User: The target is the proteasome lid subunit RPN8/RPN11, a JAMM-motif protein from Chloroflexota.

Target sequence: MDNSRKCIRGEPVLTLPQSYFDQMIAHSLGEDPNECCGIIAGKDDEATQLYRITNVDKSPYRYSMEPKEFFQAYREIEDKGWQIMVLYHSHTHTEARPSDTDIRLATGPDGGSTWPGTFYVVVSLADKGKPSVRAFTIEDEVVDEHELVVI

Starting minibinder: QSKRERFVRMARRLVHRLFPFFSDEEIERLVRYIVDNADNFDGDDDDDDFREEILEILYEHFR

Predicted complex (target, then binder):
Amino acid sequence: MDNSRKCIRGEPVLTLPQSYFDQMIAHSLGEDPNECCGIIAGKDDEATQLYRITNVDKSPYRYSMEPKEFFQAYREIEDKGWQIMVLYHSHTHTEARPSDTDIRLATGPDGGSTWPGTFYVVVSLADKGKPSVRAFTIEDEVVDEHELVVI
Amino acid sequence: QSKRERFVRMARRLVHRLFPFFSDEEIERLVRYIVDNADNFDGDDDDDDFREEILEILYEHFR
Repeated sequence: MDNSRKCIRGEPVLTLPQSYFDQMIAHSLGEDPNECCGIIAGKDDEATQLYRITNVDKSPYRYSMEPKEFFQAYREIEDKGWQIMVLYHSHTHTEARPSDTDIRLATGPDGGSTWPGTFYVVVSLADKGKPSVRAFTIEDEVVDEHELVVI
Repeated sequence: QSKRERFVRMARRLVHRLFPFFSDEEIERLVRYIVDNADNFDGDDDDDDFREEILEILYEHFR
């Protein structure tokens, strides 16, 4: 049977359990007035574990993931057969969208994406009583926003 | 295109992924460290073998 109906794929949707969504926000608020950063690992589009990573810059304006912590998280994720599903960080006073620096870091040395298929999530604390959380993919310096669904 | 050149390209790509906040100088220094600590390139190593060796070298570096 020839399936002539084309499956129109919507843009990828990031689905997160409420617990991980809340942990990202709590991490961001707990590190304020400094930016925070971290990882959410996943398998088959299901989040499996959240890793808080130290921001070595200790800055309200930029972040750098502590490299030993990042590498150790990556090793654990690989050993468990998981993938980096989300790379997140916070903005302490600007909107929830990637900066030019974030875009450059997400772009590989030959273009494309440093972490293909990974969602870059930004938590904005511009309104600390009502944090904003938005999800993006970044490829060849092109930023696309995706729906984030909390379950 | 030699096995060594392929290993170096793989090492550089992996270091860029794992240490996106390193400067170009830090990346090249780490790539050089990986190459200096690599086994010889005379065997029939495939890309999975190279990747595993790079990760083992990095693991020992960051112990």

All structures and effects on binding here are computed, and none has been tested experimentally.

What happens if we mutate the binder's leucine 18 to glutamate, arginine 51 to lysine and phenylalanine 62 to leucine?

Expert: This design is predicted to be very harmful, and no reliable complex emerges. In the starting binder, Leu18 in helix 1 nestles against the target's Phe71, Tyr74 and Trp115. In helix 3, Arg51 bonds to target Tyr74 and Glu78, while Phe62 covers Lys68 and Phe71. Burying a charge among aromatic rings is probably costly, though any of these mutations could contribute.

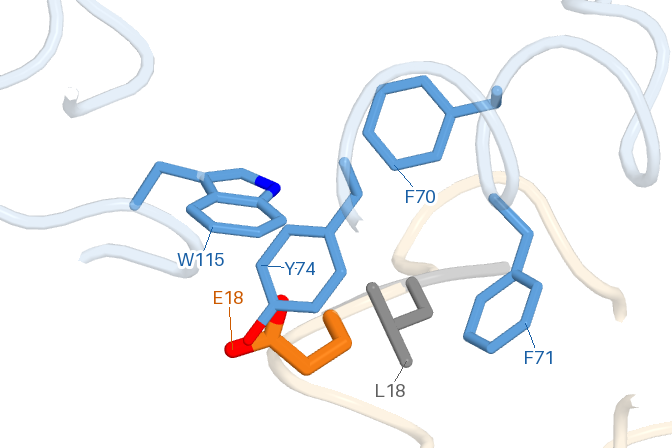
Leucine 18 to glutamate, overlaid on the earlier pose near Phe71, Tyr74 and Trp115, with the old side chain gray, the new one orange and target residues blue. The close-ups each come from a single predicted structure, whose polar contacts are dashed; the text follows the consensus of the predictions, so the two can differ.

User: What about arginine 17 to lysine, proline 20 to serine and phenylalanine 21 to histidine?

Expert: The design outperforms the start in silico and becomes the reference. In the binder's loop, His21 keeps most of phenylalanine's contacts and adds hydrogen bonds to target Ser64 and the Tyr63 backbone, so a polar ring may suit this spot. Lys17 stays against target Thr114 and Trp115 without arginine's hydrogen bonds, and Ser20, like proline, only grazes Leu105. Binder Glu52 also gains a salt bridge to target Arg75.

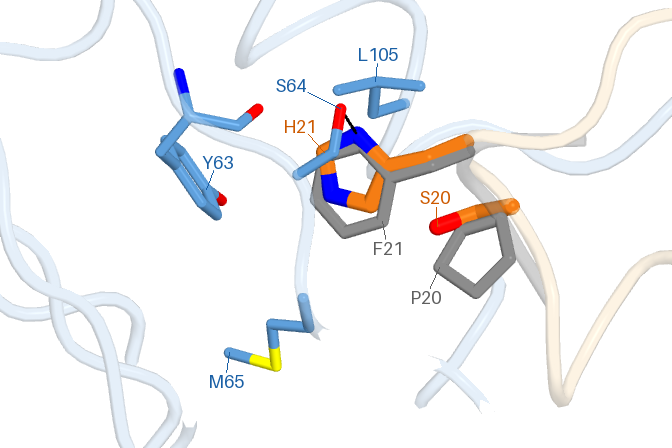
Phenylalanine 21 to histidine and proline 20 to serine, near target Tyr63, Ser64 and Leu105.

User: And valine 8 to threonine with tyrosine 59 to glutamate?

Expert: These are predicted to boost binding greatly, and both carry into the new reference. Glu59 in helix 3 keeps tyrosine's contact with target Phe71 and adds a salt bridge to Arg75, while binder Phe62 gains a backbone hydrogen bond to Lys68. Position 8 has no lasting target contact either way, making position 59 the likelier cause.

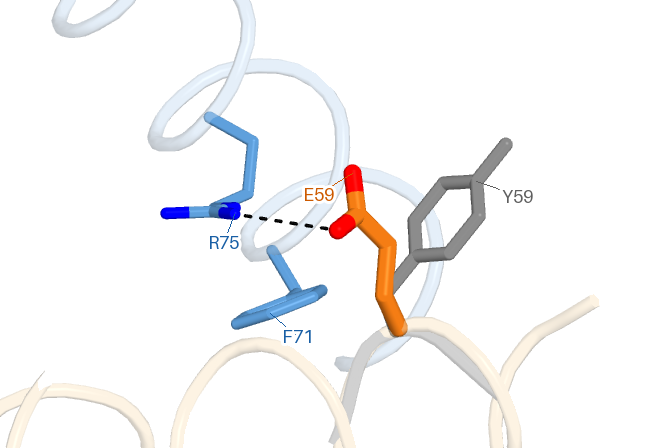
Tyrosine 59 to glutamate, beside target Phe71 and Arg75.

User: How do methionine 10 to phenylalanine, serine 20 to proline and histidine 21 to methionine fare?

Expert: They underperform the reference in silico. Met21 touches target Ser64 and Met65 but cannot make histidine's hydrogen bonds, a plausible cost. Pro20 sits closer against target Leu105, and position 10 stays out of the interface.

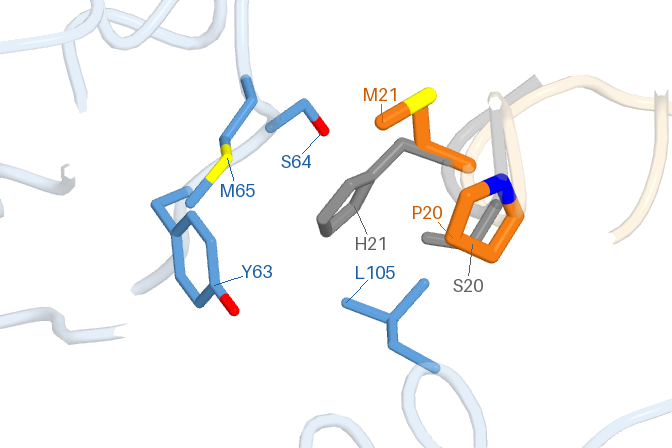
Histidine 21 to methionine and serine 20 to proline, near target Ser64, Met65 and Leu105.

User: Suppose we mutate lysine 17 to tyrosine, phenylalanine 22 to leucine and leucine 58 to isoleucine.

Expert: That is predicted to diminish binding. Tyr17 reaches target Leu105 as well as Thr114 and Trp115, Leu22 loses Pro67, and Ile58 stays on Phe71. The binder shifts, pulling its Leu18 off target Tyr74 and Trp115 and its Phe19 off Phe71. New contacts elsewhere apparently fail to repay this hydrophobic loss.

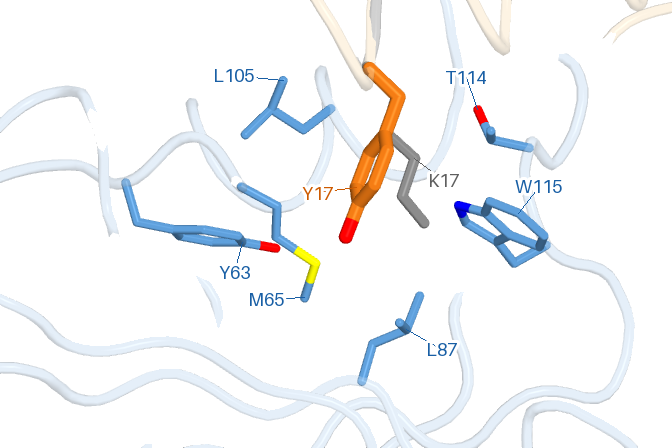
Lysine 17 to tyrosine near target Leu105, Thr114 and Trp115, with the old binder overlaid on the new pose.

User: What about lysine 17 to arginine and glutamate 59 to glutamine?

Expert: The pair is predicted to be harmless, with no gain, so the reference stands. Arg17 regains its hydrogen bond to the target's Thr114 backbone. Gln59 still touches target Phe71 and trades the Arg75 salt bridge for a hydrogen bond. A polar partner for Arg75 may suffice, unless the mutations offset each other.

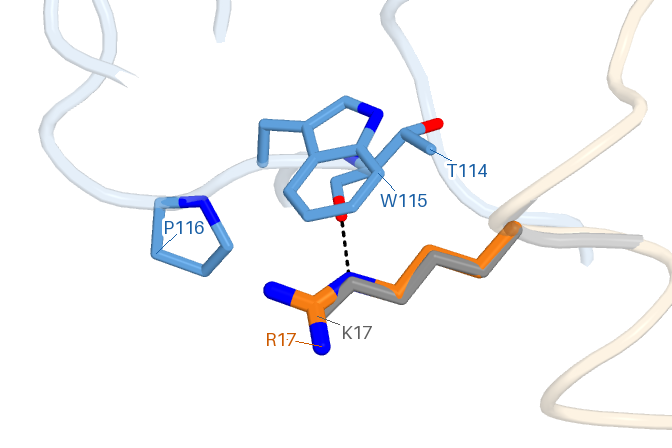
Lysine 17 to arginine, beside target Thr114 and Trp115.

User: And lysine 17 to leucine with phenylalanine 62 to leucine?

Expert: Predicted binding diminishes sharply, leaving no dependable pose to inspect. In the reference, Lys17 lies along target Thr114 and Trp115, and Phe62 spans Pro67, Lys68 and Phe71. Leucine may lack the reach of the former or the broad face of the latter.

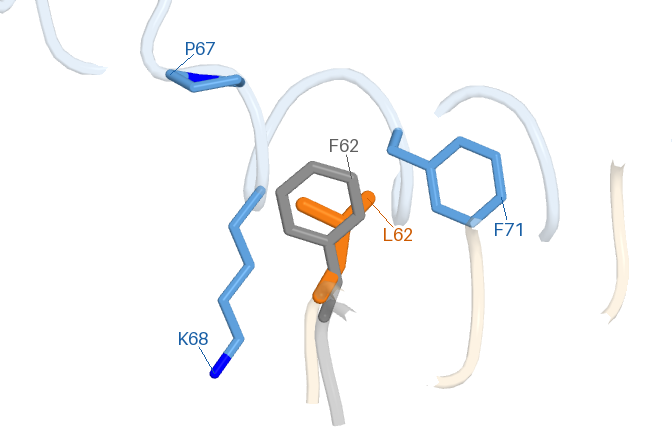
Phenylalanine 62 to leucine, overlaid on the earlier pose near target Pro67, Lys68 and Phe71.

User: What do serine 20 to isoleucine and glutamate 52 to methionine do?

Expert: They perform about level with the reference in silico and are not kept. Ile20 only brushes target Leu105, Thr114 and Trp115. Met52 gives up the salt bridge to target Arg75, which therefore looks dispensable, perhaps because binder Glu59 still pairs with that arginine.

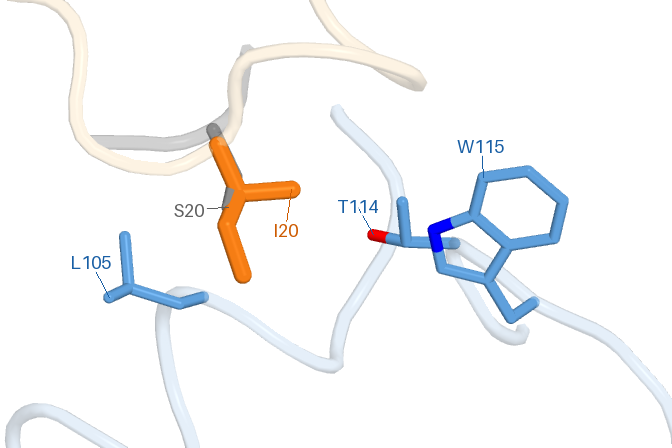
Serine 20 to isoleucine, near target Leu105, Thr114 and Trp115.

User: How about histidine 21 to phenylalanine and glutamate 59 to tyrosine?

Expert: Restoring these starting residues is predicted to be very harmful. Phe21 lies against target Tyr63, Ser64, Met65 and Leu105 without histidine's hydrogen bonds. Tyr59 loses the Arg75 salt bridge and scarcely reaches Phe71. This supports the value of those polar contacts without separating their contributions.

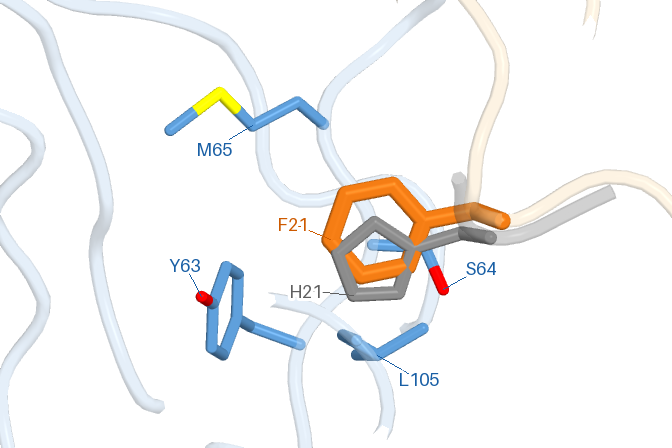
Histidine 21 to phenylalanine, beside target Tyr63, Ser64, Met65 and Leu105.

User: And phenylalanine 22 to leucine with arginine 63 to lysine?

Expert: Both together are predicted to be harmless, and the reference stays. Leu22 weakens the loop's contact with target Pro67, while binder Lys63, like arginine, only skims Lys68. This suggests that Leu22 alone does not explain the earlier setback alongside Tyr17 and Ile58.

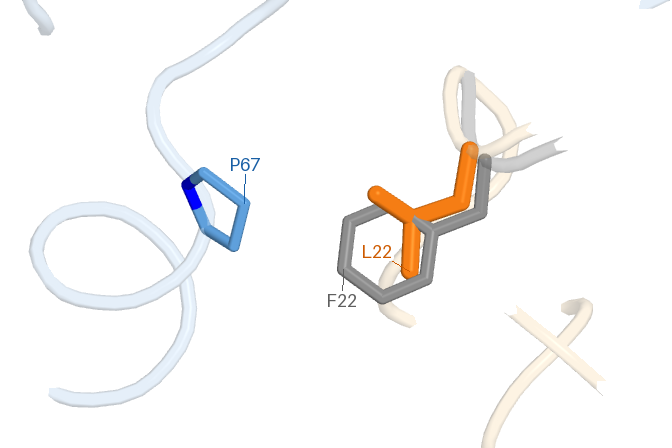
Phenylalanine 22 to leucine, near target Pro67.

User: What if we mutate leucine 18 to tryptophan and phenylalanine 62 to valine?

Expert: The design underperforms badly in silico. Trp18 meets the same target rings as leucine: Phe70, Phe71, Tyr74 and Trp115. Val62 loses Pro67 and the backbone bond to Lys68. Binder Phe19 also leaves target Phe71, and His21 leaves Tyr63. Extra bulk at 18, too little at 62, or both may disturb the fit.

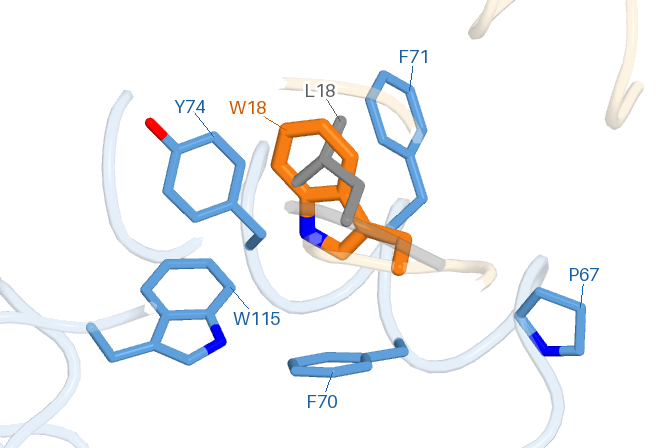
Leucine 18 to tryptophan, among target Phe70, Phe71, Tyr74 and Trp115.

User: What about leucine 18 to tyrosine and glutamate 59 to aspartate?

Expert: These are predicted to diminish binding severely, and the complex cannot be placed reliably. Tyrosine may be too large and polar for Leu18's aromatic pocket on the target. Aspartate keeps Glu59's charge but has less reach toward target Arg75.

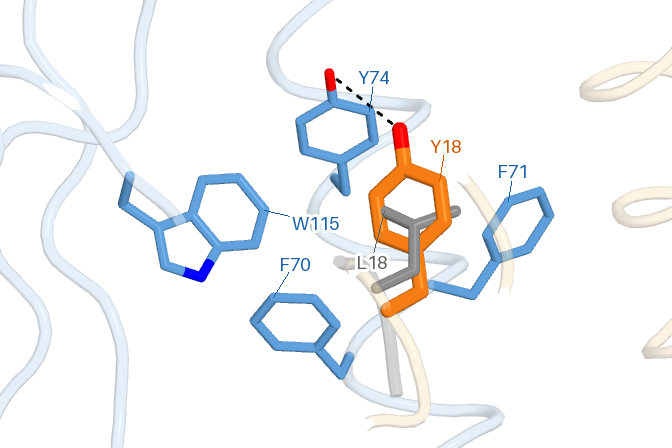
Leucine 18 to tyrosine, with target Phe70, Phe71, Tyr74 and Trp115.

User: And lysine 17 to isoleucine, leucine 58 to tyrosine and phenylalanine 62 to tyrosine?

Expert: The combination is predicted to be highly harmful, with no trustworthy pose. Binder Leu58 and Phe62 both rest against target Phe71, where larger, more polar replacements could crowd each other. Ile17 also removes the long, charged side chain beside target Thr114 and Trp115. The cause remains unresolved.

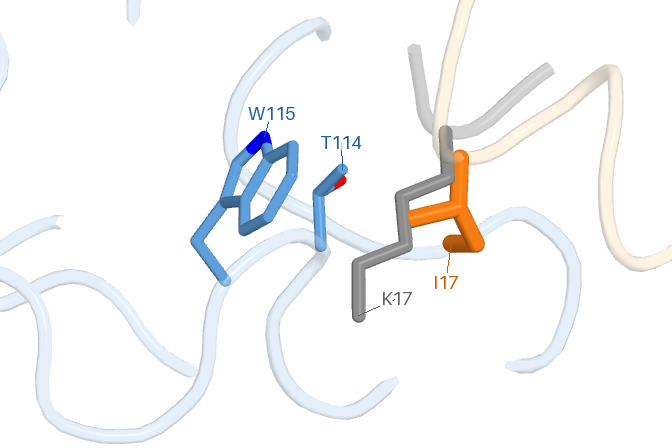
Lysine 17 to isoleucine, overlaid on the earlier pose near target Thr114 and Trp115.

User: How do histidine 21 to tyrosine, glutamate 52 to aspartate and phenylalanine 62 to glutamine compare?

Expert: In silico, they underperform by a wide margin. Tyr21 still contacts target Tyr63 and Ser64 but forms no hydrogen bonds there. Asp52 loses Arg75, and Gln62 loses Pro67 and the backbone bond to Lys68. Since Met52 is tolerated, positions 21 and 62 are the stronger suspects.

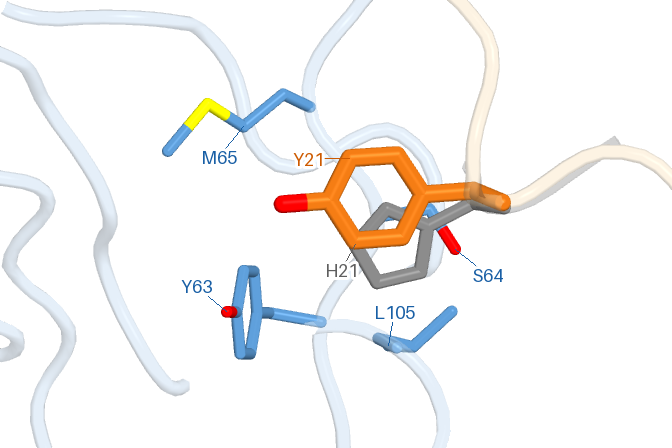
Histidine 21 to tyrosine, beside target Tyr63, Ser64, Met65 and Leu105.

User: What about leucine 18 to methionine with glutamate 59 to aspartate?

Expert: This design is predicted to be harmless but does not displace the reference. Flexible, nonpolar Met18 keeps leucine's aromatic neighbors. Asp59 retains target Phe71 and the Arg75 salt bridge, although binder Phe62 loses its backbone bond. Aspartate is thus tolerated, which implicates Tyr18 in their earlier pairing.

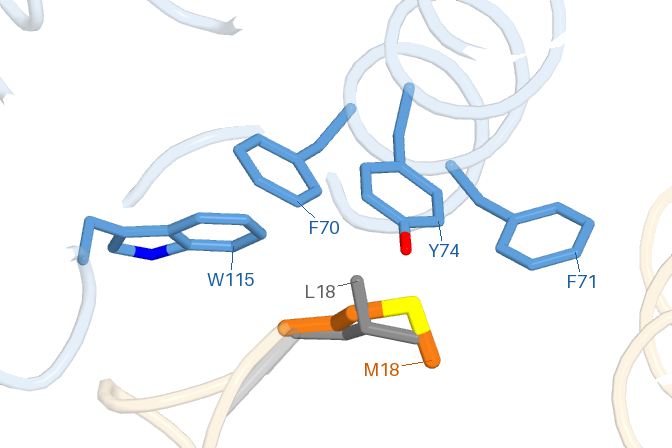
Leucine 18 to methionine, among target Phe70, Phe71, Tyr74 and Trp115.

User: And lysine 17 to histidine, leucine 18 to methionine and leucine 58 to methionine?

Expert: Predicted binding diminishes steeply, and no convincing complex forms. Met18 is tolerated in the previous design, so suspicion falls on replacing Lys17 beside target Thr114 and Trp115, replacing Leu58 against Phe71, or the combination.

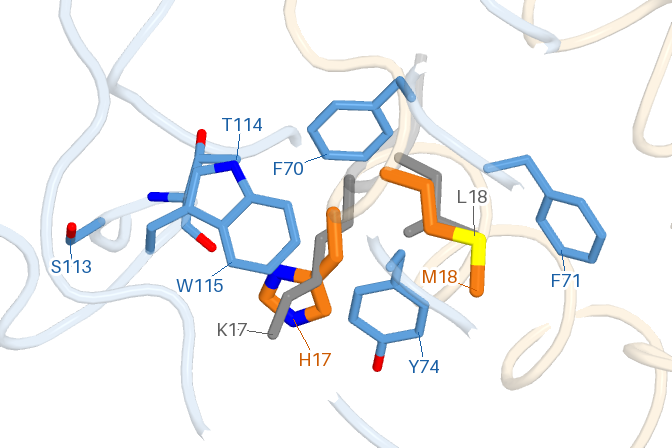
Leucine 18 to methionine and lysine 17 to histidine, with target Phe71, Tyr74, Thr114 and Trp115.

User: What happens with leucine 18 to tyrosine and phenylalanine 62 to tyrosine?

Expert: The pair underperforms heavily in silico. Tyr18 leaves target Phe70 and Trp115 for Arg75 and Glu78, hydrogen-bonding to the latter, while Tyr62 retains only Lys68. Binder His21 and Arg51 also lose hydrogen bonds, to target Tyr63 and Tyr74 respectively. The new polar contact seems poor compensation for the lost packing.

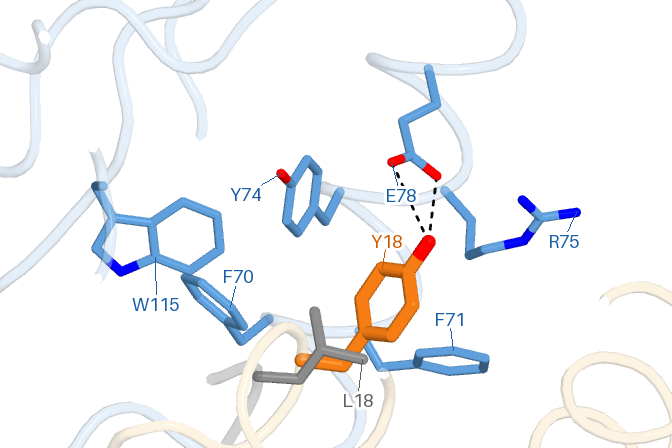
Leucine 18 to tyrosine, near target Phe71, Tyr74, Arg75 and Glu78.

User: Which design is best overall, and what does this target want?

Expert: The reference carrying Thr8, Lys17, Ser20, His21 and Glu59 is best, far outperforming the start in silico.

Its sequence: QSKRERFTRMARRLVHKLFSHFSDEEIERLVRYIVDNADNFDGDDDDDDFREEILEILEEHFR

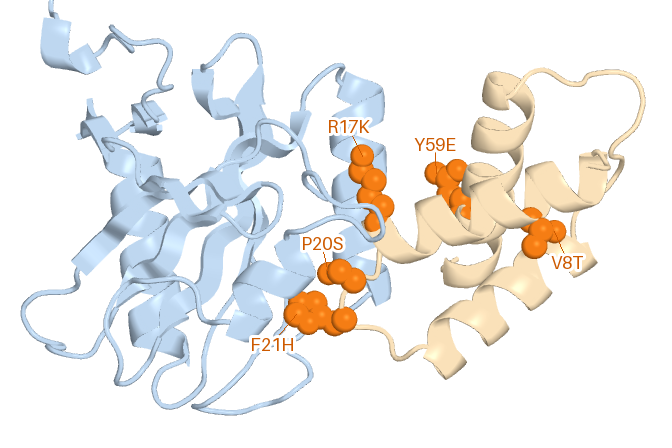
The final complex, with the target pale blue, the binder pale orange and side chains that differ from the start as orange spheres.

The predictions favor a hydrophobic center around target Phe71, supplied by binder Leu18, Phe19, Leu55, Leu58 and Phe62. Position 18 suits leucine or methionine, while designs with glutamate or a large ring there fare poorly. Every design replacing Phe62 also does much worse, though always alongside other mutations.

Around that center, they favor histidine at binder position 21 to hydrogen-bond with target Tyr63 and Ser64, and glutamate, aspartate or glutamine at 59 to engage Arg75. Lysine or arginine suits 17, beside target Thr114 and Trp115, and the best design retains Arg51 against Tyr74 and Glu78. Binder positions 20, 22, 52 and 63 appear more forgiving. The predictions argue against trading the polar residues at 17, 21 and 59 for hydrophobic or bulkier aromatic ones, and against adding edge contacts at the expense of the central packing.